Interviewer: The target is a bacterial N-acetyltransferase: MTIQQSDDGKHGTFQLFEGKVLAGEMAYTWAGDEMLIIDHTDVNEDFRGQGVGRKLLDELIAFVRERQVKVIPLCPFAKSVFDKDPSIRDVLKV

The starting binder is a nanobody, numbered sequentially along its chain: EVQLVESGGGLVQPGGSLRLSCAASGRTDILLFSAWFRQAPGQEREFVAGIYWEIDVTLYADSVRGRFTNSRDNSKNTLYLQMNSLRAEDTAVYYCAAIRKGGKAGYYDAEYYDYWGQGTLVTVSS

A model of the two together, with the target as the first chain:
């Protein structure tokens, strides 16, 4: 599976592909240059139960850690992962 | 059904201040994001400032950053736009608008907004 990122400076997405098939997408919005909002996560029904949402979140976490950007998980899926996993809370906006 | 009603527009001198209000009523629990747009004669509607209903984060157009402050009072379902250091080019009809939950994340584009108020006129003139 391959993850692709698109970012126009205001809005961005991470997309996970299995070959040429879109398995899922995580969308975010910049709020200034040091914070982003995770807006939603969509998982292709044919790929449910394969950890698509977590793979997308992990890629987003790597992206923001490299740039020292903080995250607000408005998306319920992302929020639930942060609630359950203290190891990724370093990127949360307090 | 959601209803948005703007108020607080008026005539003000350059360098002056105004505070706009947007009262939201009805099914406000379905709202994700609300914003102020403005439209001068012969111009397209332009994003000014917006705020999420559930988190304390505001987006601003570059033209108003540092001069305008967007805020909300959740107890009254009311959004505010504090406009300071007003200039003649701020003259416009100001509209309150909202995107519902499950809508597209095109916050800067008027075409993605589901609900609109009637507008309130702001005139900045000597």
């Amino acid at each position: 599976m391959t993850i692709q990122q698109s970012d126009d400076g205001k809005h961005g997405t991470f997309q996970l592909f299995e070959g040429k098939v879109l398995a899922g997408e995580m969308a975010y919005t910049w709020a200034g240059d040091e914070m982003l909002i995770i807006d939603h996560t969509d998982v292709n029904e044919d790929f449910r139960g394969q950890g698509v949402g977590r793979k997308l979140l992990d890629e987003l976490i790597a992206f923001v850690r490299e740039r020292q950007v903080k995250v607000i998980p408005l998306c319920p899926f992302a929020k639930s992962v942060f609630d359950k996993d203290p190891s990724i809370r370093d990127v949360l906006k307090v | 059904e959601v209803q948005l009603v703007e108020s607080g527009g008026g005539l003000v001198q350059p360098g002056g201040s105004l505070r706009l209000s947007c009262a939201a009523s009805g099914r406000t629990d379905i709202l994700l994001f609300s914003a102020w747009f403005r439209q001068a004669p012969g111009q397209e509607r332009e994003f000014v400032a917006g705020i999420y209903w559930e988190i304390d984060v505001t987006l601003y157009a570059d033209s108003v950053r540092g001069r305008f402050t967007n805020s909300r009072d959740n107890s009254k379902n009311t959004l505010y736009l504090q406009m300071n250091s007003l200039r003649a080019e701020d003259t416009a009809v100001y509209y309150c608008a909202a995107i519902r939950k499950g809508g597209k994340a095109g916050y800067y584009d008027a075409e993605y907004y589901d609900y609109w108020g009637q507008g309130t006129l702001v005139t900045v003139s000597s």

Designer: Every structure and outcome here comes from a computer prediction, with nothing measured in a lab.

Interviewer: The first round is Y52W, in the binder's CDR2. The tyrosine rests against target I37 and L74 and hydrogen-bonds to target D39. Is the edit likely to make the binder stickier?

Designer: Yes, likely stickier, so this becomes the template, the design that later edits build on. Tryptophan keeps the I37 and L74 contacts, although the hydrogen bond goes and binder V57 leaves I37. Its broader ring may cover that hydrophobic patch well enough to compensate.

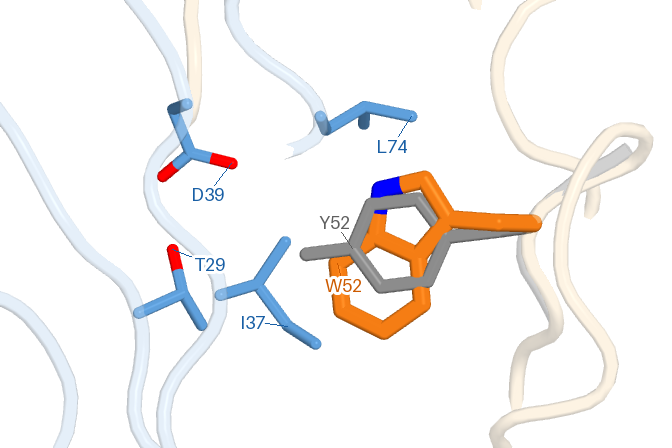
Y52W beside target T29, I37, D39 and L74, with the old side chain gray, the new one orange and target residues blue. These views use one predicted model apiece and draw its polar contacts as dashes; the text goes by what most predictions agree on, which may be fewer bonds.

Interviewer: Binder D114, in CDR3, has no steady contact with the target. Does D114H weaken predicted binding?

Designer: Not weaker, just about equivalent, so the template keeps aspartate. Histidine finds no lasting partner either, which probably explains why losing the charge matters little.

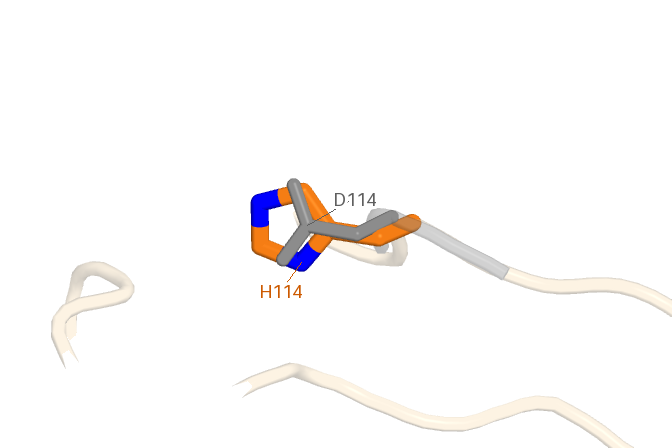
D114H, with no target residue near enough to draw.

Interviewer: Next come E54M, I55L and Y107N. In CDR2, E54 grazes target L74, and I55 lies against I72 and L74. In CDR3, Y107 contacts target T29 and hydrogen-bonds to D39. Does the model have this binding better?

Designer: No, far worse, and it cannot place the binder with confidence. Asparagine lacks tyrosine's reach and broad face, which might matter, but the three edits cannot be separated.

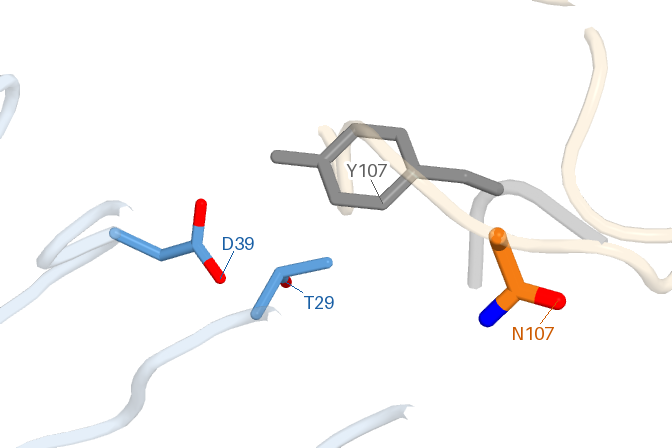
Y107N near target T29 and D39, with the variant laid onto the template's pose.

Interviewer: Binder Y108, in CDR3, leans on K10 in a target loop. Is Y108Q likely to be stickier?

Designer: No, likely far less sticky, with no reliable pose to inspect. I infer that the ring matters: it offers lysine's long side chain a flat surface that flexible glutamine cannot.

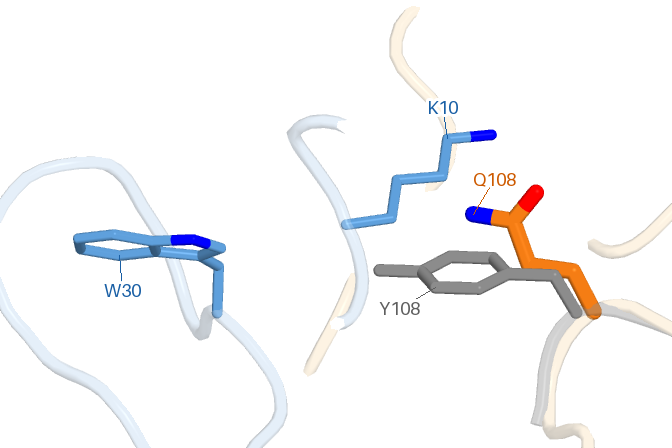
Y108Q near target K10 and W30, with the variant overlaid on the template's pose.

Interviewer: G106, also in CDR3, makes no lasting target contact. Should we expect a weaker binder from G106R?

Designer: Not weaker; predicted stronger, in fact, and R106 joins W52 in the template. Arginine settles against H11 on a target strand, while binder K104 gains target H40 and binder A105 eases off D39. A long side chain seems to reach surface that glycine leaves unused.

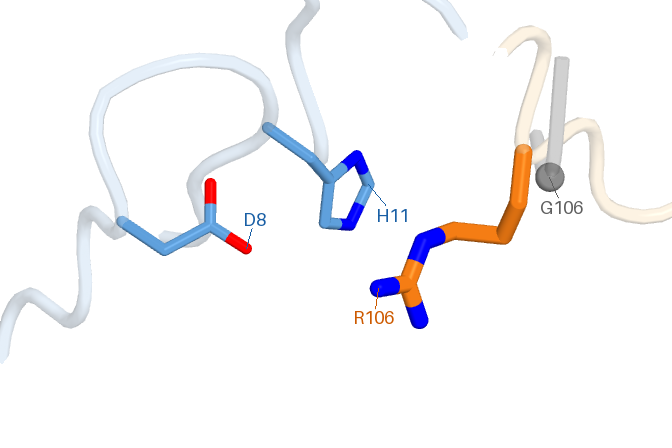
G106R with target D8 and H11.

Interviewer: Now I55L, L59I and Y107P. Binder I55 touches target I72 and L74, L59 touches A31, and Y107 spans T29 and D39. Is binding predicted to improve?

Designer: No, it comes out far worse. The residues at 55 and 59 keep their partners, and binder L32 gains L74, but proline holds only T29. Losing the D39 hydrogen bond and constraining the loop are plausible costs, though proline is not tested alone.

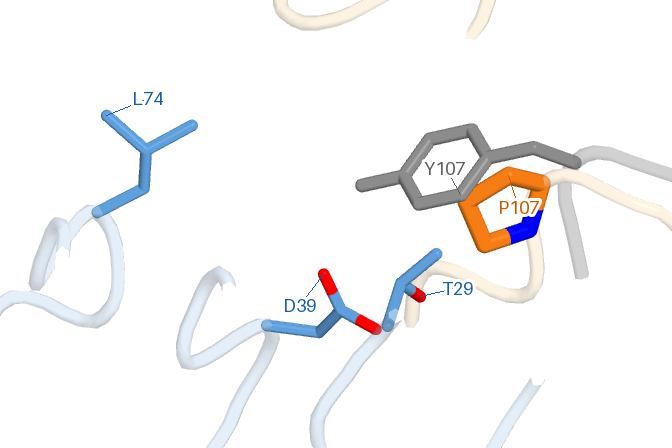
Y107P with target T29, D39 and L74.

Interviewer: What about Y107R alone, replacing that tyrosine over T29 and D39? Is it likely stickier?

Designer: No, likely far less sticky. Yet arginine keeps T29, forms a salt bridge with D39 and makes a backbone hydrogen bond to target H11, while binder R106 pairs with target D8. Against that, binder I55 loses I72 and K104 loses H40. The contacts don't readily explain so large a drop.

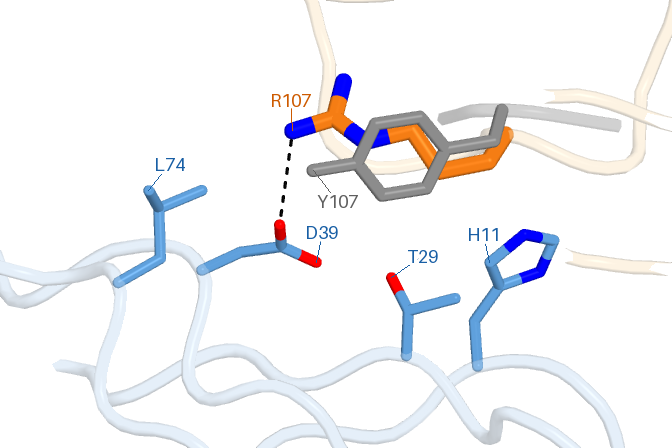
Y107R with target H11, T29, D39 and L74.

Interviewer: Suppose Y107R comes with L32Y and A105S. Binder L32, in CDR1, only brushes target L74, A105 brushes H11 and D39, and Y107 sits as before. Is this modelled as weaker than the template?

Designer: Not weaker, roughly equivalent, so the template stands. Y32 contacts L74 and hydrogen-bonds to D39, which also gains a hydrogen bond from binder W52 and a salt bridge from R107. Both S105 and R107 make backbone hydrogen bonds to H11. Together, the two added edits appear to offset the arginine's cost.

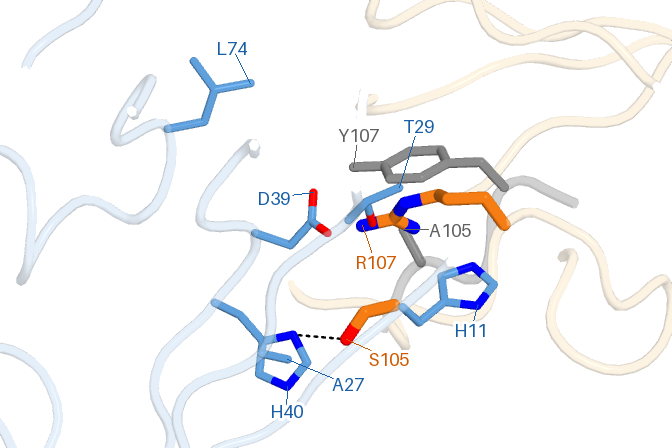
Y107R and A105S with target H11, A27, T29, D39, H40 and L74.

Interviewer: Then take L32Y by itself, where leucine just skims target L74. Is it predicted to bind better?

Designer: No, worse. Tyrosine does reach L74 and hydrogen-bond to D39, and binder W52 gains T29, but K104 loses target H40. Whatever this tyrosine offers may depend on the residues around it.

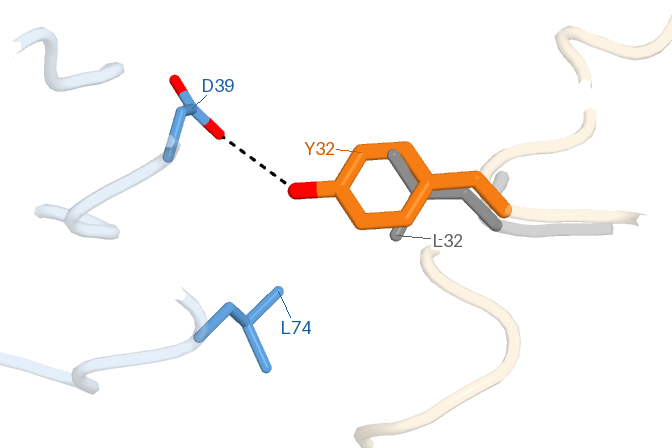
L32Y with target D39 and L74.

Interviewer: The next round combines V57P, L59E and R106Y. These binder residues rest on target M35, A31 and H11, respectively. Likely stickier?

Designer: No, likely far less sticky, and no dependable pose emerges. Proline could distort CDR2, glutamate puts charge at a hydrophobic contact, and tyrosine removes an arginine that helped. Any of them could be responsible.

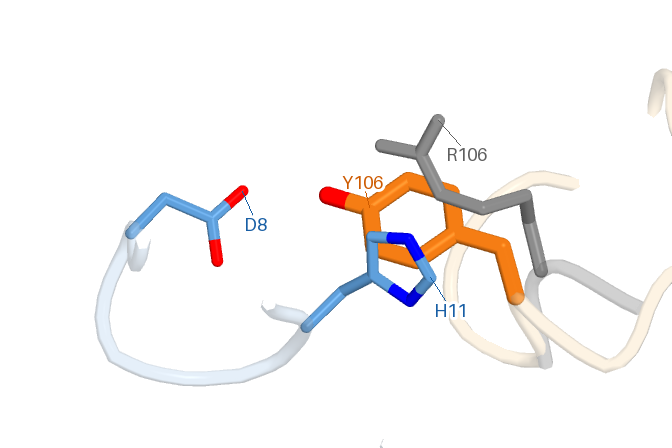
R106Y near target D8 and H11, with the variant superimposed on the template's pose.

Interviewer: Now L32Y, W52Y and A105S. Binder W52 covers target I37 and L74, while L32 grazes L74 and A105 grazes H11 and D39. Does predicted binding weaken?

Designer: Not weaker; far stronger in the prediction, and all three edits enter the template. Y32 and Y52 both hydrogen-bond to D39 and touch L74, and Y52 keeps I37. Binder I55 and V57 also close onto I37, and Y108 gains H11, while S105 makes only glancing contacts. Perhaps the smaller ring at 52 lets both tyrosines fit around D39, but no single edit can take the credit.

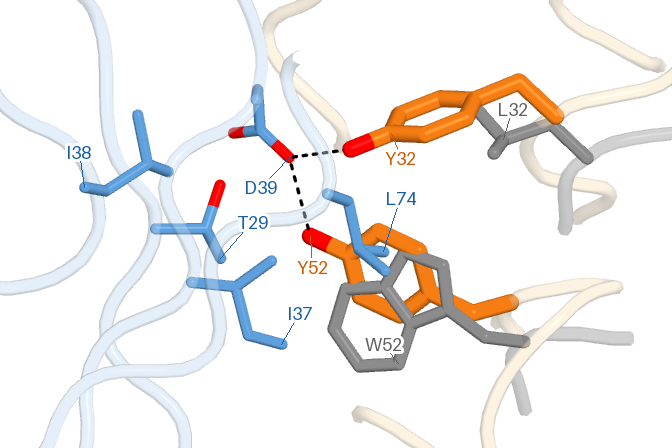
W52Y and L32Y with target T29, I37, I38, D39 and L74.

Interviewer: Next are I55M, S105T and Y108N. Binder I55 now contacts target I37, I72 and L74, and S105 skims H11, D39 and H40. Y108 lies on K10 and H11 and hydrogen-bonds to D8. Is the modelled binding better?

Designer: No, far worse, and the binder shifts. M55 meets target K79 instead, T105 touches L74 and hydrogen-bonds to the D39 backbone, N108 hardly reaches T29, and binder L59 leaves A31. Losing the ring at 108 is a suspect, given Y108Q, but the other edits may contribute.

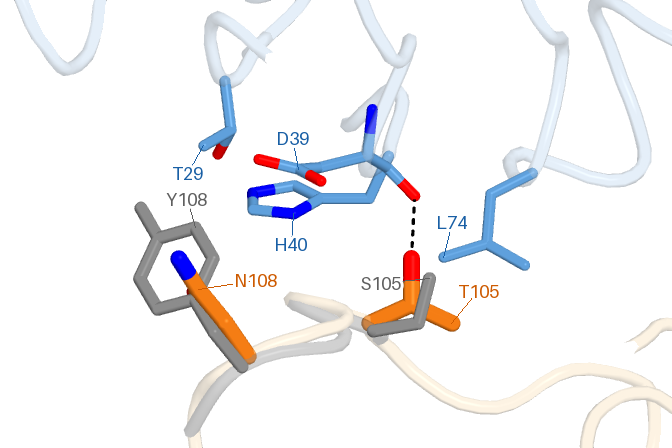
S105T and Y108N with target T29, D39, H40 and L74, with the old binder laid onto the new pose.

Interviewer: Consider Y32L, Y52L and S105A. Both tyrosines bond to target D39 and touch L74, Y52 also covers I37, and S105 sits lightly by H11, D39 and H40. Likely stickier?

Designer: No, likely far less sticky. All three replacements only brush the target, and binder I55 loses I37 and L74. Leucine cannot supply either hydrogen bond to D39, which probably contributes.

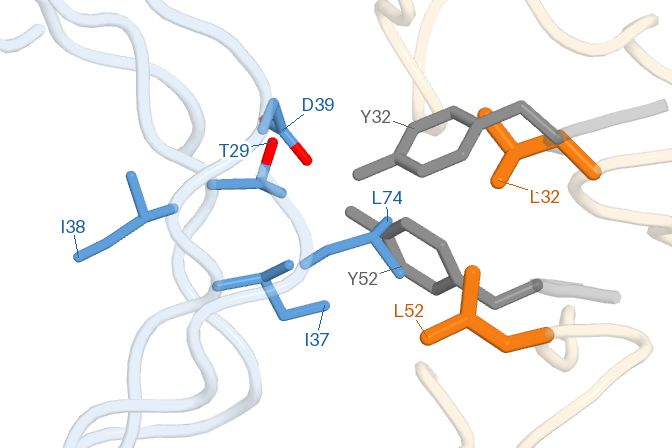
Y52L and Y32L with target T29, I37, I38, D39 and L74.

Interviewer: In this template, binder Y107 rests on target K10 and T29. Is Y107R expected to weaken binding here?

Designer: Yes, a weaker binder is predicted. Arginine again forms the D39 salt bridge and the backbone hydrogen bond to H11, and it keeps T29. But the K10 contact goes, and binder I55 loses I37. Pairing charges apparently does not make up for the ring's fit.

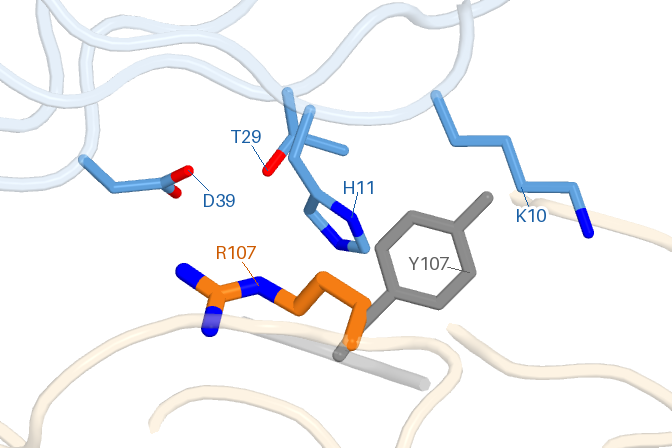
Y107R with target K10, H11, T29 and D39.

Interviewer: Binder Y52 lies on target I37 and L74 and bonds to D39. Does Y52I bind better in the model?

Designer: No, far worse. Isoleucine keeps only L74, binder Y32 loses its own D39 hydrogen bond, and I55 comes off I37 and L74. The ring at 52 seems to support its neighbours as well.

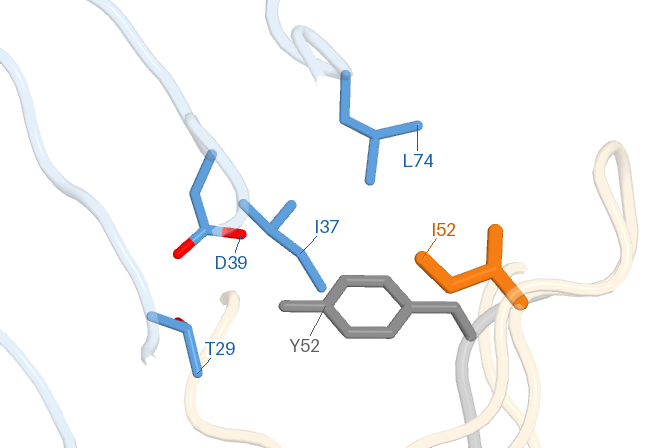
Y52I with target T29, I37, D39 and L74.

Interviewer: And Y52L alone, replacing the same tyrosine at I37, L74 and D39? Likely stickier?

Designer: No, likely far less sticky. Leucine also keeps only L74, binder Y32 again loses its bond, and I55 leaves I37 and I72. As with isoleucine, Y108 moves toward target T29 and W30. Since tryptophan works in an earlier template without a D39 bond, I infer that aromatic size and shape matter more here than that bond alone.

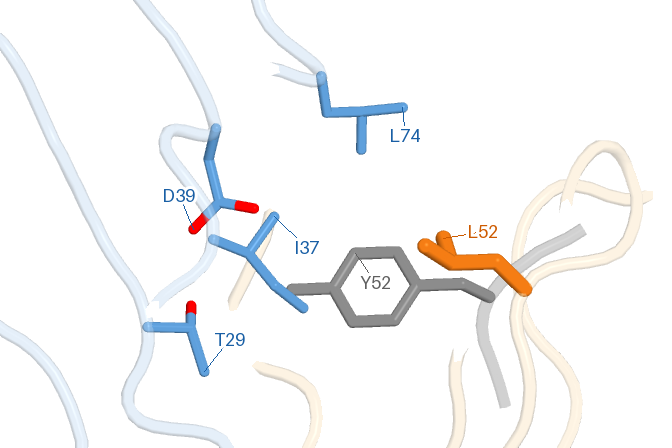
Y52L with target T29, I37, D39 and L74.

Interviewer: Which design comes out best overall?

Designer: The template from round eleven, predicted to bind far better than the start, with a confidently modelled interface. It carries L32Y, A105S and G106R, with 52 back to tyrosine: EVQLVESGGGLVQPGGSLRLSCAASGRTDILYFSAWFRQAPGQEREFVAGIYWEIDVTLYADSVRGRFTNSRDNSKNTLYLQMNSLRAEDTAVYYCAAIRKGGKSRYYDAEYYDYWGQGTLVTVSS

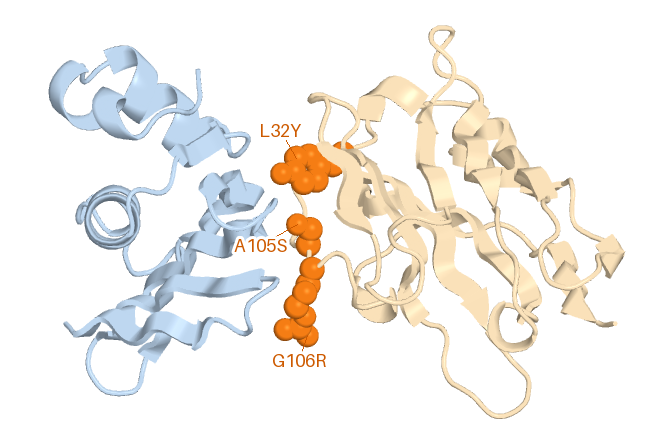
The final complex, with the target pale blue, the binder pale orange and side chains that differ from the start as orange spheres.

Interviewer: So what does this target want from a binder?

Designer: The predictions favor an aromatic ring at binder 52, covering target I37 and L74. The best combination has tyrosines at both 32 and 52, each hydrogen-bonding to target D39, along with serine at 105. Beside them, hydrophobic I55, V57 and L59 cover the target's I37, I72, L74 and A31, though none of the three is tested alone.

In CDR3, they favor arginine at 106 against target H11, and tyrosines at 107 and 108 across K10, T29, H11 and D8. Binder K104 adds contact with target H40 and D42.

They disfavor leucine or isoleucine at 52, glutamine at 108, and arginine at 107 despite its salt bridge. They also caution against adding Y32 alone beside W52: that tyrosine comes out ahead only in combination with Y52 and S105.